User: The target is a nucleotidyltransferase substrate binding protein from a Bacillota bacterium: MDRLTERLQSAKRALTNLDEALTIEIPSALERDATIKRFELAFEAAWKAVKEYLWVHEGLDLASPKSVIRSCREIGLLSEEQTVTVLRMTDDRNLAVHTYNDALAEEIYSRIREHAILLNHWLKAIYRYF
The starting binder is a nanobody: QVKLQESGGGLVQPGGSLRLSCASSVPILSFLAMGWYRQAPGKQRELVAGISRKDFTRYADSVKGRFTISRDDAKNTVFLQMNSLTTEDTAVYYCNALLLAEFEVGQYWGQGTQVTVSS

The two are predicted to dock like this:
């Protein structure tokens, strides 16, 4: 129970930090890479908050981001279309963790604003579903 | 404004039973989950049992099979039935409720009720 509070607060902070990085209009390569890192952290905090919600509310003990996302579809927290979009975001997070390629980094960066909106929506869906 | 009021604690012999109650000033269906924690002297507070809004229950390993959490939505009350009590169950028992809000969880605690298992 105390863990859910901590994870929601962590997710809020991580999303705020990501949003701040996204205010940079023309990022340097360093600023771009920092923004990608903030996306990774925001994704990590978000899926762990949803995992804890599912544990507390539904009794589901899930071990991976994709299992959490699929369970959200099964219980109706996410629509089928939303689920596809969140799974695609997961693929970008996985690519981001191992990216050393500037072209791939720029490609990932080009989607991060959409990802930030999606992460925010996913966390807010908990309250609407509840 | 949310208030939780525990009752049912007391002195009991080993092997005995007690039933704790936690009455809520607001409908308990408004909470994500409710539960019971306990704290023995010199020890950290630990989860004993929890019940979610969807009736998912969970128990600490030390109480499984002996304790049962339940709720009565009409009475706005959560119960803890404690059977086969041992001296290791001696503690102050606290009712807890979680209220889910956007990006935060409100936690509400009762004042606690003493359970003493002693011959």
């Amino acid at each position: 129970m105390d863990r859910l509070t901590e994870r929601l607060q962590s997710a809020k902070r991580a999303l705020t930090n990501l949003d701040e990085a996204l205010t940079i209009e023309i990022p340097s390569a360093l600023e771009r890479d920092a923004t990608i890192k903030r996306f990774e952290l925001a994704f990590e905090a978000a899926w762990k908050a949803v995992k804890e919600y599912l544990w507390v509310h539904e009794g589901l003990d899930l071990a991976s981001p994709k299992s959490v996302i699929r369970s959200c579809r099964e219980i109706g927290l996410l629509s089928e279309e939303q689920t596809v979009t969140v799974l695609r975001m997961t693929d970008d997070r996985n690519l981001a963790v191992h990216t050393y390629n500037d072209a791939l980094a720029e490609e990932i960066y080009s989607r991060i604003r959409e990802h930030a909106i999606l992460l925010n929506h996913w966390l807010k869906a908990i309250y609407r579903y509840f | 404004q949310v208030k939780l009021q525990e009752s049912g604690g007391g002195l009991v012999q080993p092997g005995g039973s007690l039933r704790l109650s936690c009455a809520s000033s607001v409908p308990i269906l408004s909470f994500l989950a409710m539960g019971w924690y306990r704290q023995a002297p010199g020890k950290q507070r630990e989860l004993v049992a929890g019940i979610s809004r969807k009736d998912f229950t969970r128990y600490a390993d030390s109480v499984k099979g002996r304790f049962t959490i339940s709720r009565d939505d009409a009475k706005n009350t959560v119960f803890l039935q404690m059977n086969s009590l041992t001296t290791e169950d001696t503690a102050v028992y606290y009712c807890n409720a979680l209220l889910l809000a956007e990006f935060e969880v409100g936690q509400y605690w009762g004042q606690g009720t003493q359970v003493t298992v002693s011959s």
Where do they meet?

Advisor: The site spans several target helices and the C-terminal tail. With each chain numbered sequentially, not by an antibody scheme, the binder's CDR1 and CDR2 loops gather around target His57 and Phe130, while CDR3 reaches the N-terminal helix and the region around Tyr127. All structures and binding changes here are computed, with no measurement to confirm them.

User: What does Arg53Ser do to the binder?

Advisor: Predicted affinity stays about level. In CDR2, arginine rests against target Phe130, whereas serine hydrogen-bonds to target His57, apparently an even trade. The starting design remains the baseline.

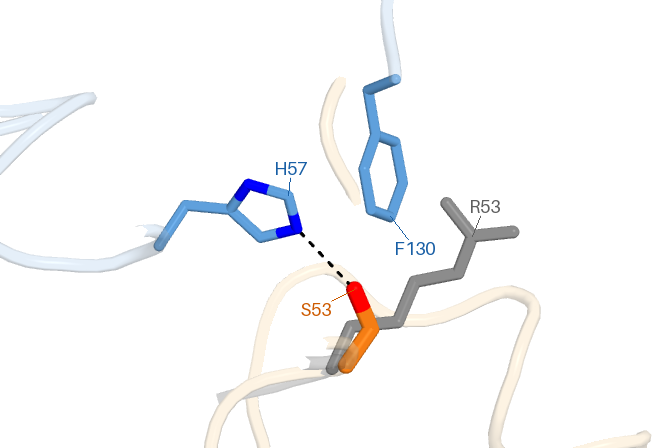
Arg53Ser with target His57 and Phe130, showing the old side chain in gray, the new in orange and target residues in blue. These views use one predicted model apiece and draw its polar contacts as dashes; the text counts only contacts that most of the models share.

User: And Phe56His?

Advisor: The predicted effect is neutral, so the baseline stands. This CDR2 phenylalanine lies against target Trp55 and Gly59, while histidine only grazes Gly59, suggesting that the original packing contributes little.

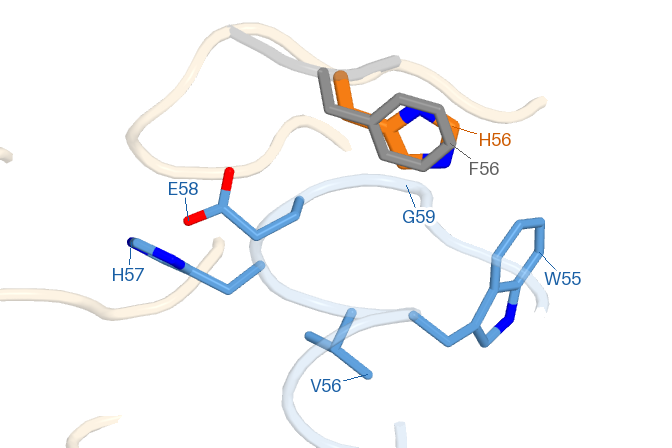
Phe56His beside target Trp55, Val56, His57, Glu58 and Gly59.

User: What about Leu32Val + Arg53Ser + Phe56His?

Advisor: The modelled interaction gets stronger, making this the baseline. In CDR1, the shorter Val32 gives up target Val56 but keeps Tyr53, His57 and Phe130. Ser53 hydrogen-bonds to target His57, and His56 to the backbone of target Glu58. Two of these substitutions are neutral separately, so the gain may come from valine or from the combination.

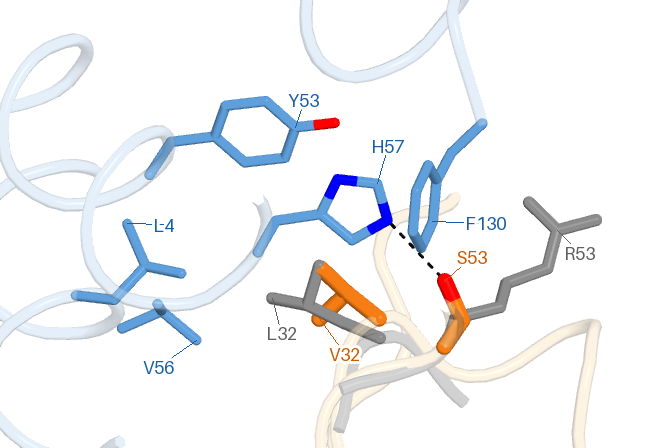
Leu32Val and Arg53Ser with target Tyr53, Val56, His57 and Phe130.

User: How does Phe103Trp fare?

Advisor: It is expected to enhance affinity and is carried forward. In the baseline, this CDR3 phenylalanine contacts target Lys124 and Tyr127. Tryptophan keeps both, adds Lys12 and Leu123, and hydrogen-bonds through its backbone to Lys12. Its larger ring probably spans the two helices better.

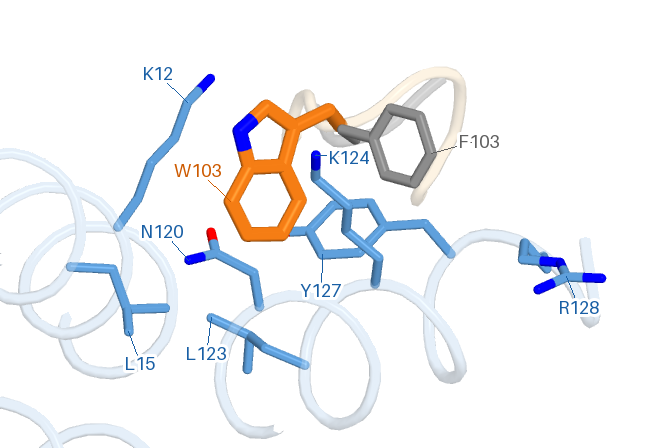
Phe103Trp among target Lys12, Leu123, Lys124 and Tyr127.

User: What happens with Ser30Arg?

Advisor: Predicted affinity is essentially unchanged, and serine stays. This CDR1 position has no consistent partner beforehand, and arginine merely brushes target Phe130.

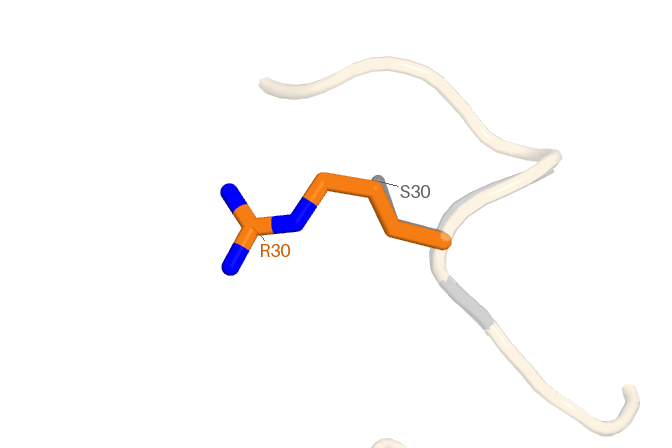
Ser30Arg, with no target residue close enough to draw.

User: And Val32Leu + Met34Trp + Leu98Gln?

Advisor: Predicted affinity falls sharply, so the baseline holds. Beforehand, Val32 contacts target Tyr53, His57 and Phe130, Met34 grazes target Met1, and Leu98 meets target Leu4. The variant cannot be placed reliably. Extra bulk at 34 or a polar group beside Leu4 could be responsible, but this step does not separate them.

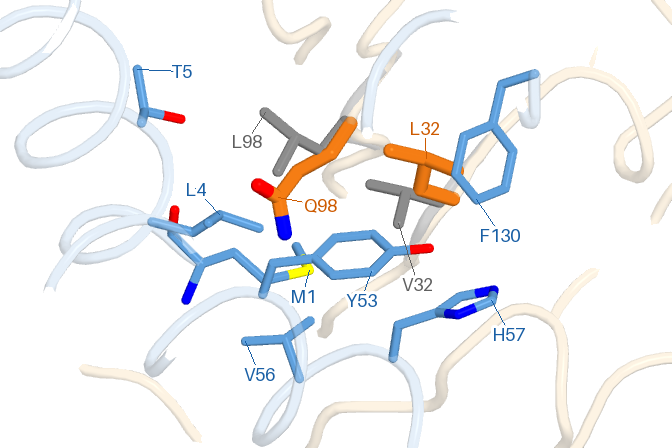
Leu98Gln and Val32Leu overlaid on the earlier pose, with target Leu4, Tyr53, His57 and Phe130.

User: What does Ala33Leu + Arg58Glu + Asn96Asp do?

Advisor: It is predicted to destabilize the complex greatly and is dropped. In the baseline, Ala33 and Asn96 both touch target Met1, and Arg58 lies against target Trp55. No dependable arrangement emerges for the variant. Crowding near Met1 or the added negative charges may contribute.

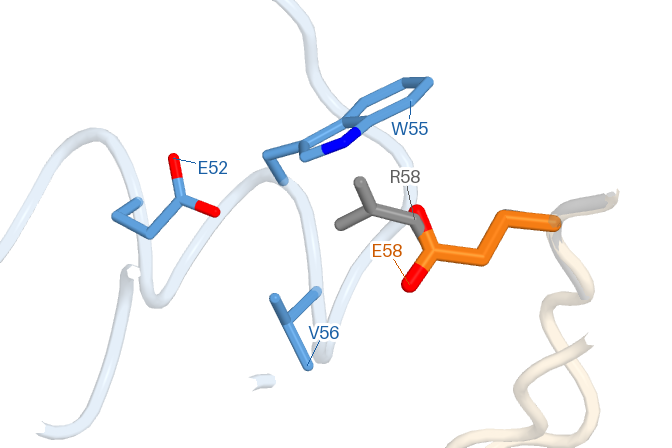
Arg58Glu overlaid on the earlier pose, with target Glu52, Trp55 and Val56.

User: What about Ser52Asn?

Advisor: The predicted effect is strongly negative, so serine stays. In CDR2, it sits against target His57 and hydrogen-bonds to that residue's backbone. With asparagine, the binder's placement becomes uncertain. Both side chains are polar, so the likely problem is fitting a longer one into this close contact.

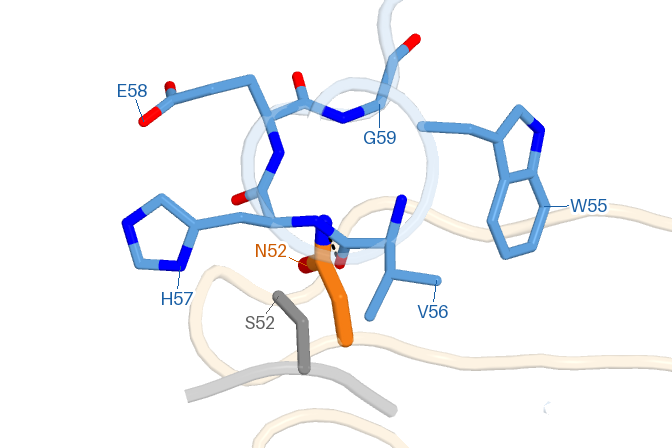
Ser52Asn beside target Trp55, Val56, His57, Glu58 and Gly59.

User: And Ser52Asn + Leu100Tyr?

Advisor: The modelled interaction gets much weaker, and neither is kept. Baseline Leu100, in CDR3, nestles among target Leu8, Tyr53 and Tyr127, but the variant has no trustworthy pose. Since Ser52Asn alone causes a large loss, tyrosine cannot be judged here.

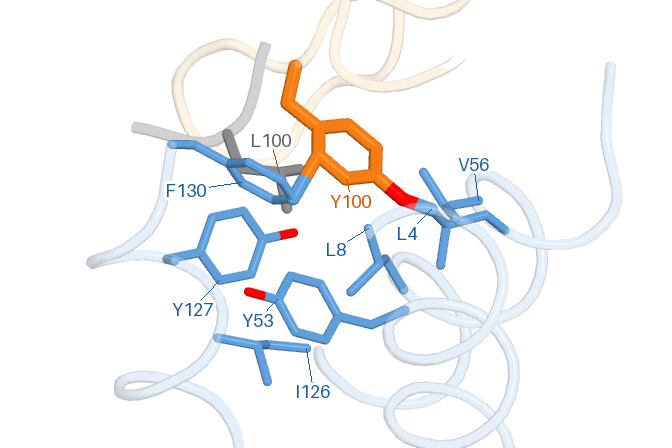
Leu100Tyr among target Leu8, Tyr53, Ile126 and Tyr127.

User: How does Glu104Trp fare?

Advisor: It is expected to reduce affinity, leaving the baseline unchanged. This CDR3 glutamate forms a salt bridge with target Lys12, while tryptophan scarcely reaches target Tyr127. Binder Val105 also loses contact with Tyr127. The ring seems to offer little in return.

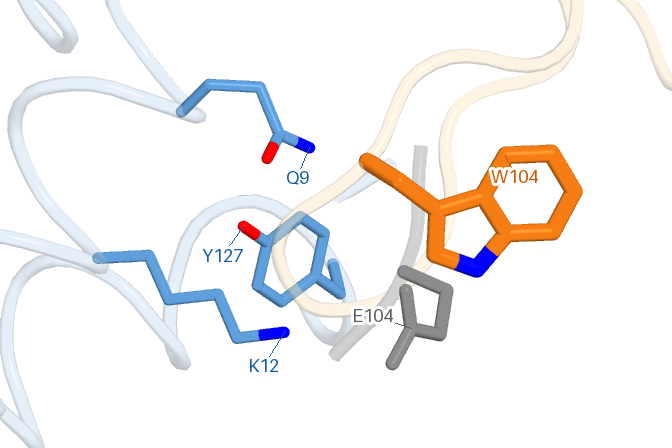
Glu104Trp with target Gln9, Lys12 and Tyr127.

User: What happens with Lys54Asn + His56Asn + Val105Met?

Advisor: Predicted affinity falls steeply, and the set is discarded. In the baseline, Lys54 forms a salt bridge with target Glu58, His56 bonds to that residue's backbone, and Val105 fits against target Thr5, Leu8 and Tyr127. The new contacts cannot be read with confidence. Lost charge pairing and a longer side chain at 105 are both possible causes.

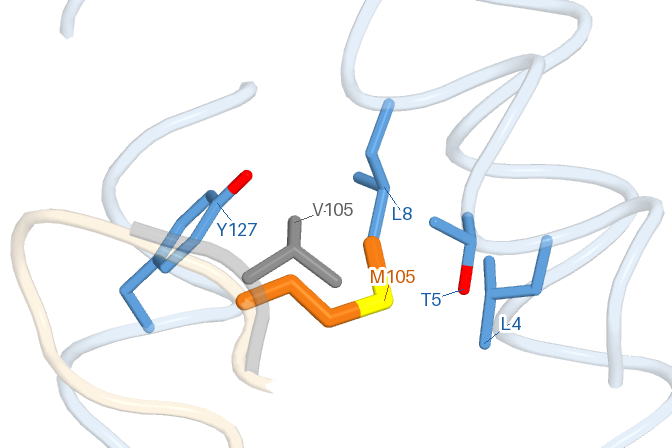
Val105Met overlaid on the earlier pose, with target Leu4, Thr5, Leu8 and Tyr127.

User: And Met34Glu?

Advisor: The predicted effect is positive, giving a new baseline. Both side chains at this CDR1 position only skim target Met1, so direct contacts do not explain it. Elsewhere, binder Leu29 and Leu100 gain hydrogen bonds from their backbones to target Arg128, and Leu100 reaches target Ile126, although Val32 leaves target Phe130. The loops may be settling differently.

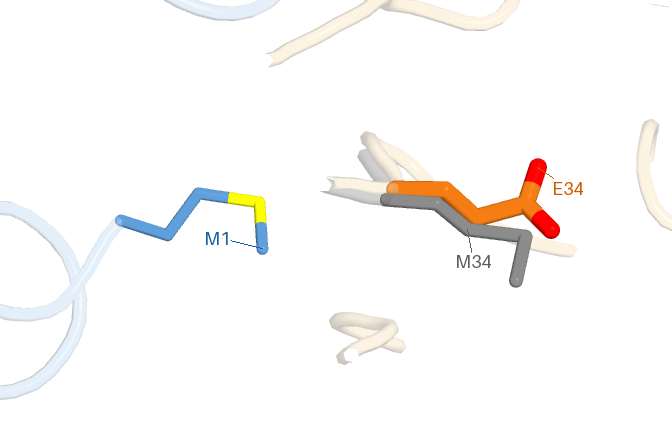
Met34Glu with target Met1.

User: What does Ser53Arg do now?

Advisor: The modelled interaction gets weaker, so serine remains. Arginine keeps the hydrogen bond to target His57 and adds contact with Phe130, but the binder's newly gained links to target Arg128 and Ile126 disappear. This exchange is neutral in the starting design, so its cost here probably lies in disturbing those links.

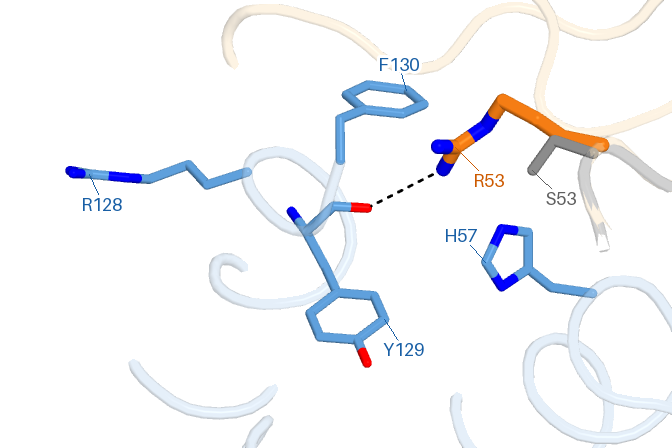
Ser53Arg with target His57, Arg128, Tyr129 and Phe130.

User: And Glu104Trp on this baseline?

Advisor: It is predicted to destabilize the complex severely and is left out. The salt bridge to target Lys12 again gives way to a glancing touch on Tyr127. Binder Leu100 also loses target Leu8 and Ile126, and Leu29 loses its bond to target Arg128, which may explain the larger penalty.

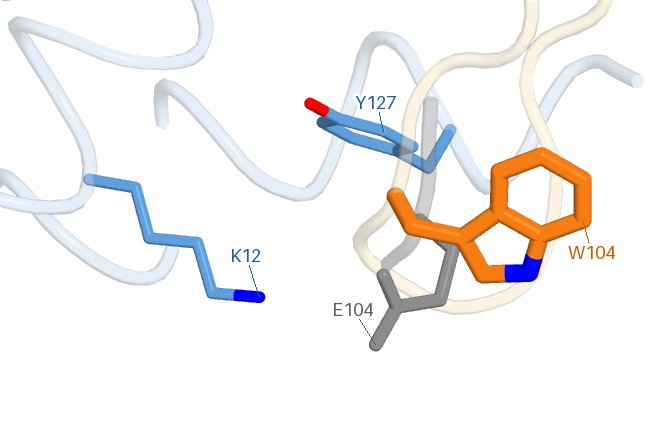
Glu104Trp with target Lys12 and Tyr127.

User: What about Ser30Phe + Glu104Asp?

Advisor: Predicted affinity rises, and both enter the baseline. Phe30 keeps the backbone hydrogen bond that serine now makes to target Arg128 and adds packing against Arg128 and Phe130. The shorter Asp104 loses the salt bridge to target Lys12 and hardly meets Tyr127, so that bridge appears dispensable. The aromatic packing is a plausible source of the gain, but neither substitution is tested alone.

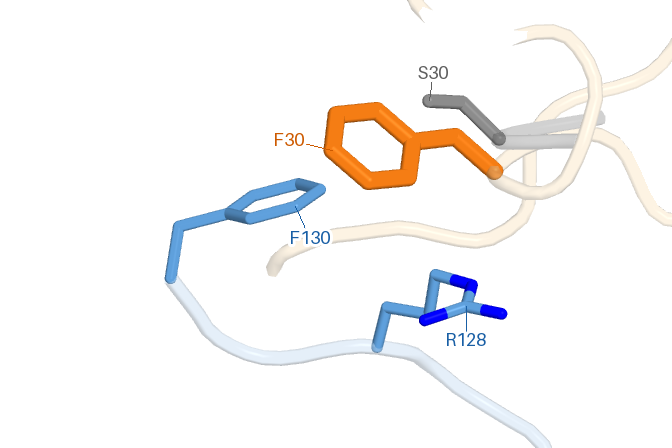
Ser30Phe with target Arg128 and Phe130.

User: How does Trp103Phe fare?

Advisor: It is expected to reduce affinity greatly, so tryptophan stays. Trp103 engages target Lys12, Leu123, Lys124 and Tyr127, whereas phenylalanine holds no lasting contact. Binder Glu102 also loses target Tyr129 and Phe130, suggesting that the larger ring anchors the surrounding loop.

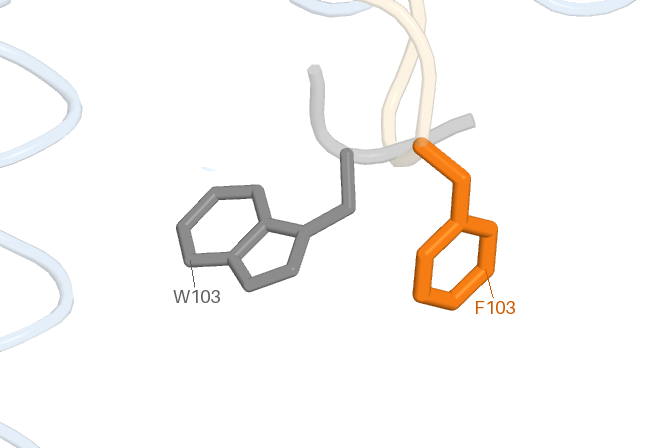
Trp103Phe with the old binder overlaid on the new pose and no target residue close enough to draw.

User: Which design is best overall?

Advisor: It carries Ser30Phe + Leu32Val + Met34Glu + Arg53Ser + Phe56His + Phe103Trp + Glu104Asp: QVKLQESGGGLVQPGGSLRLSCASSVPILFFVAEGWYRQAPGKQRELVAGISSKDHTRYADSVKGRFTISRDDAKNTVFLQMNSLTTEDTAVYYCNALLLAEWDVGQYWGQGTQVTVSS
Its predicted binding is far stronger than the starting design's, and its interface is modelled with confidence.

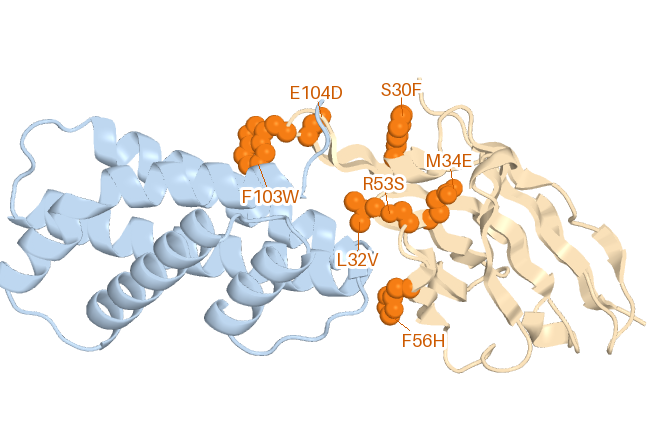
The final complex, with the target pale blue, the binder pale orange and side chains that differ from the start as orange spheres.

User: What does this target want from a binder?

Advisor: The predictions favor a hydrophobic CDR3 face across the target's helices: tryptophan at 103 between target Lys12 and Tyr127, supported by Leu98, Leu100 and Val105 around target Leu4 and Leu8. Along the target's tail, they favor backbone hydrogen bonds to Arg128 from binder positions 29, 30, 100 and 102. Glu34 seems to help indirectly, while Phe30 adds aromatic packing, though its support comes only from a paired substitution.

Around target His57 and Glu58, they favor small polar serines at binder positions 52 and 53, accompanied by Val32, Lys54 and His56, whose individual contributions are less certain.

They disfavor asparagine at 52, phenylalanine at 103, tryptophan at 104, and arginine at 53 once the tail contacts form. Combined changes to residues facing target Met1, Leu4 and Leu8 also fare poorly, though no single substitution can be blamed.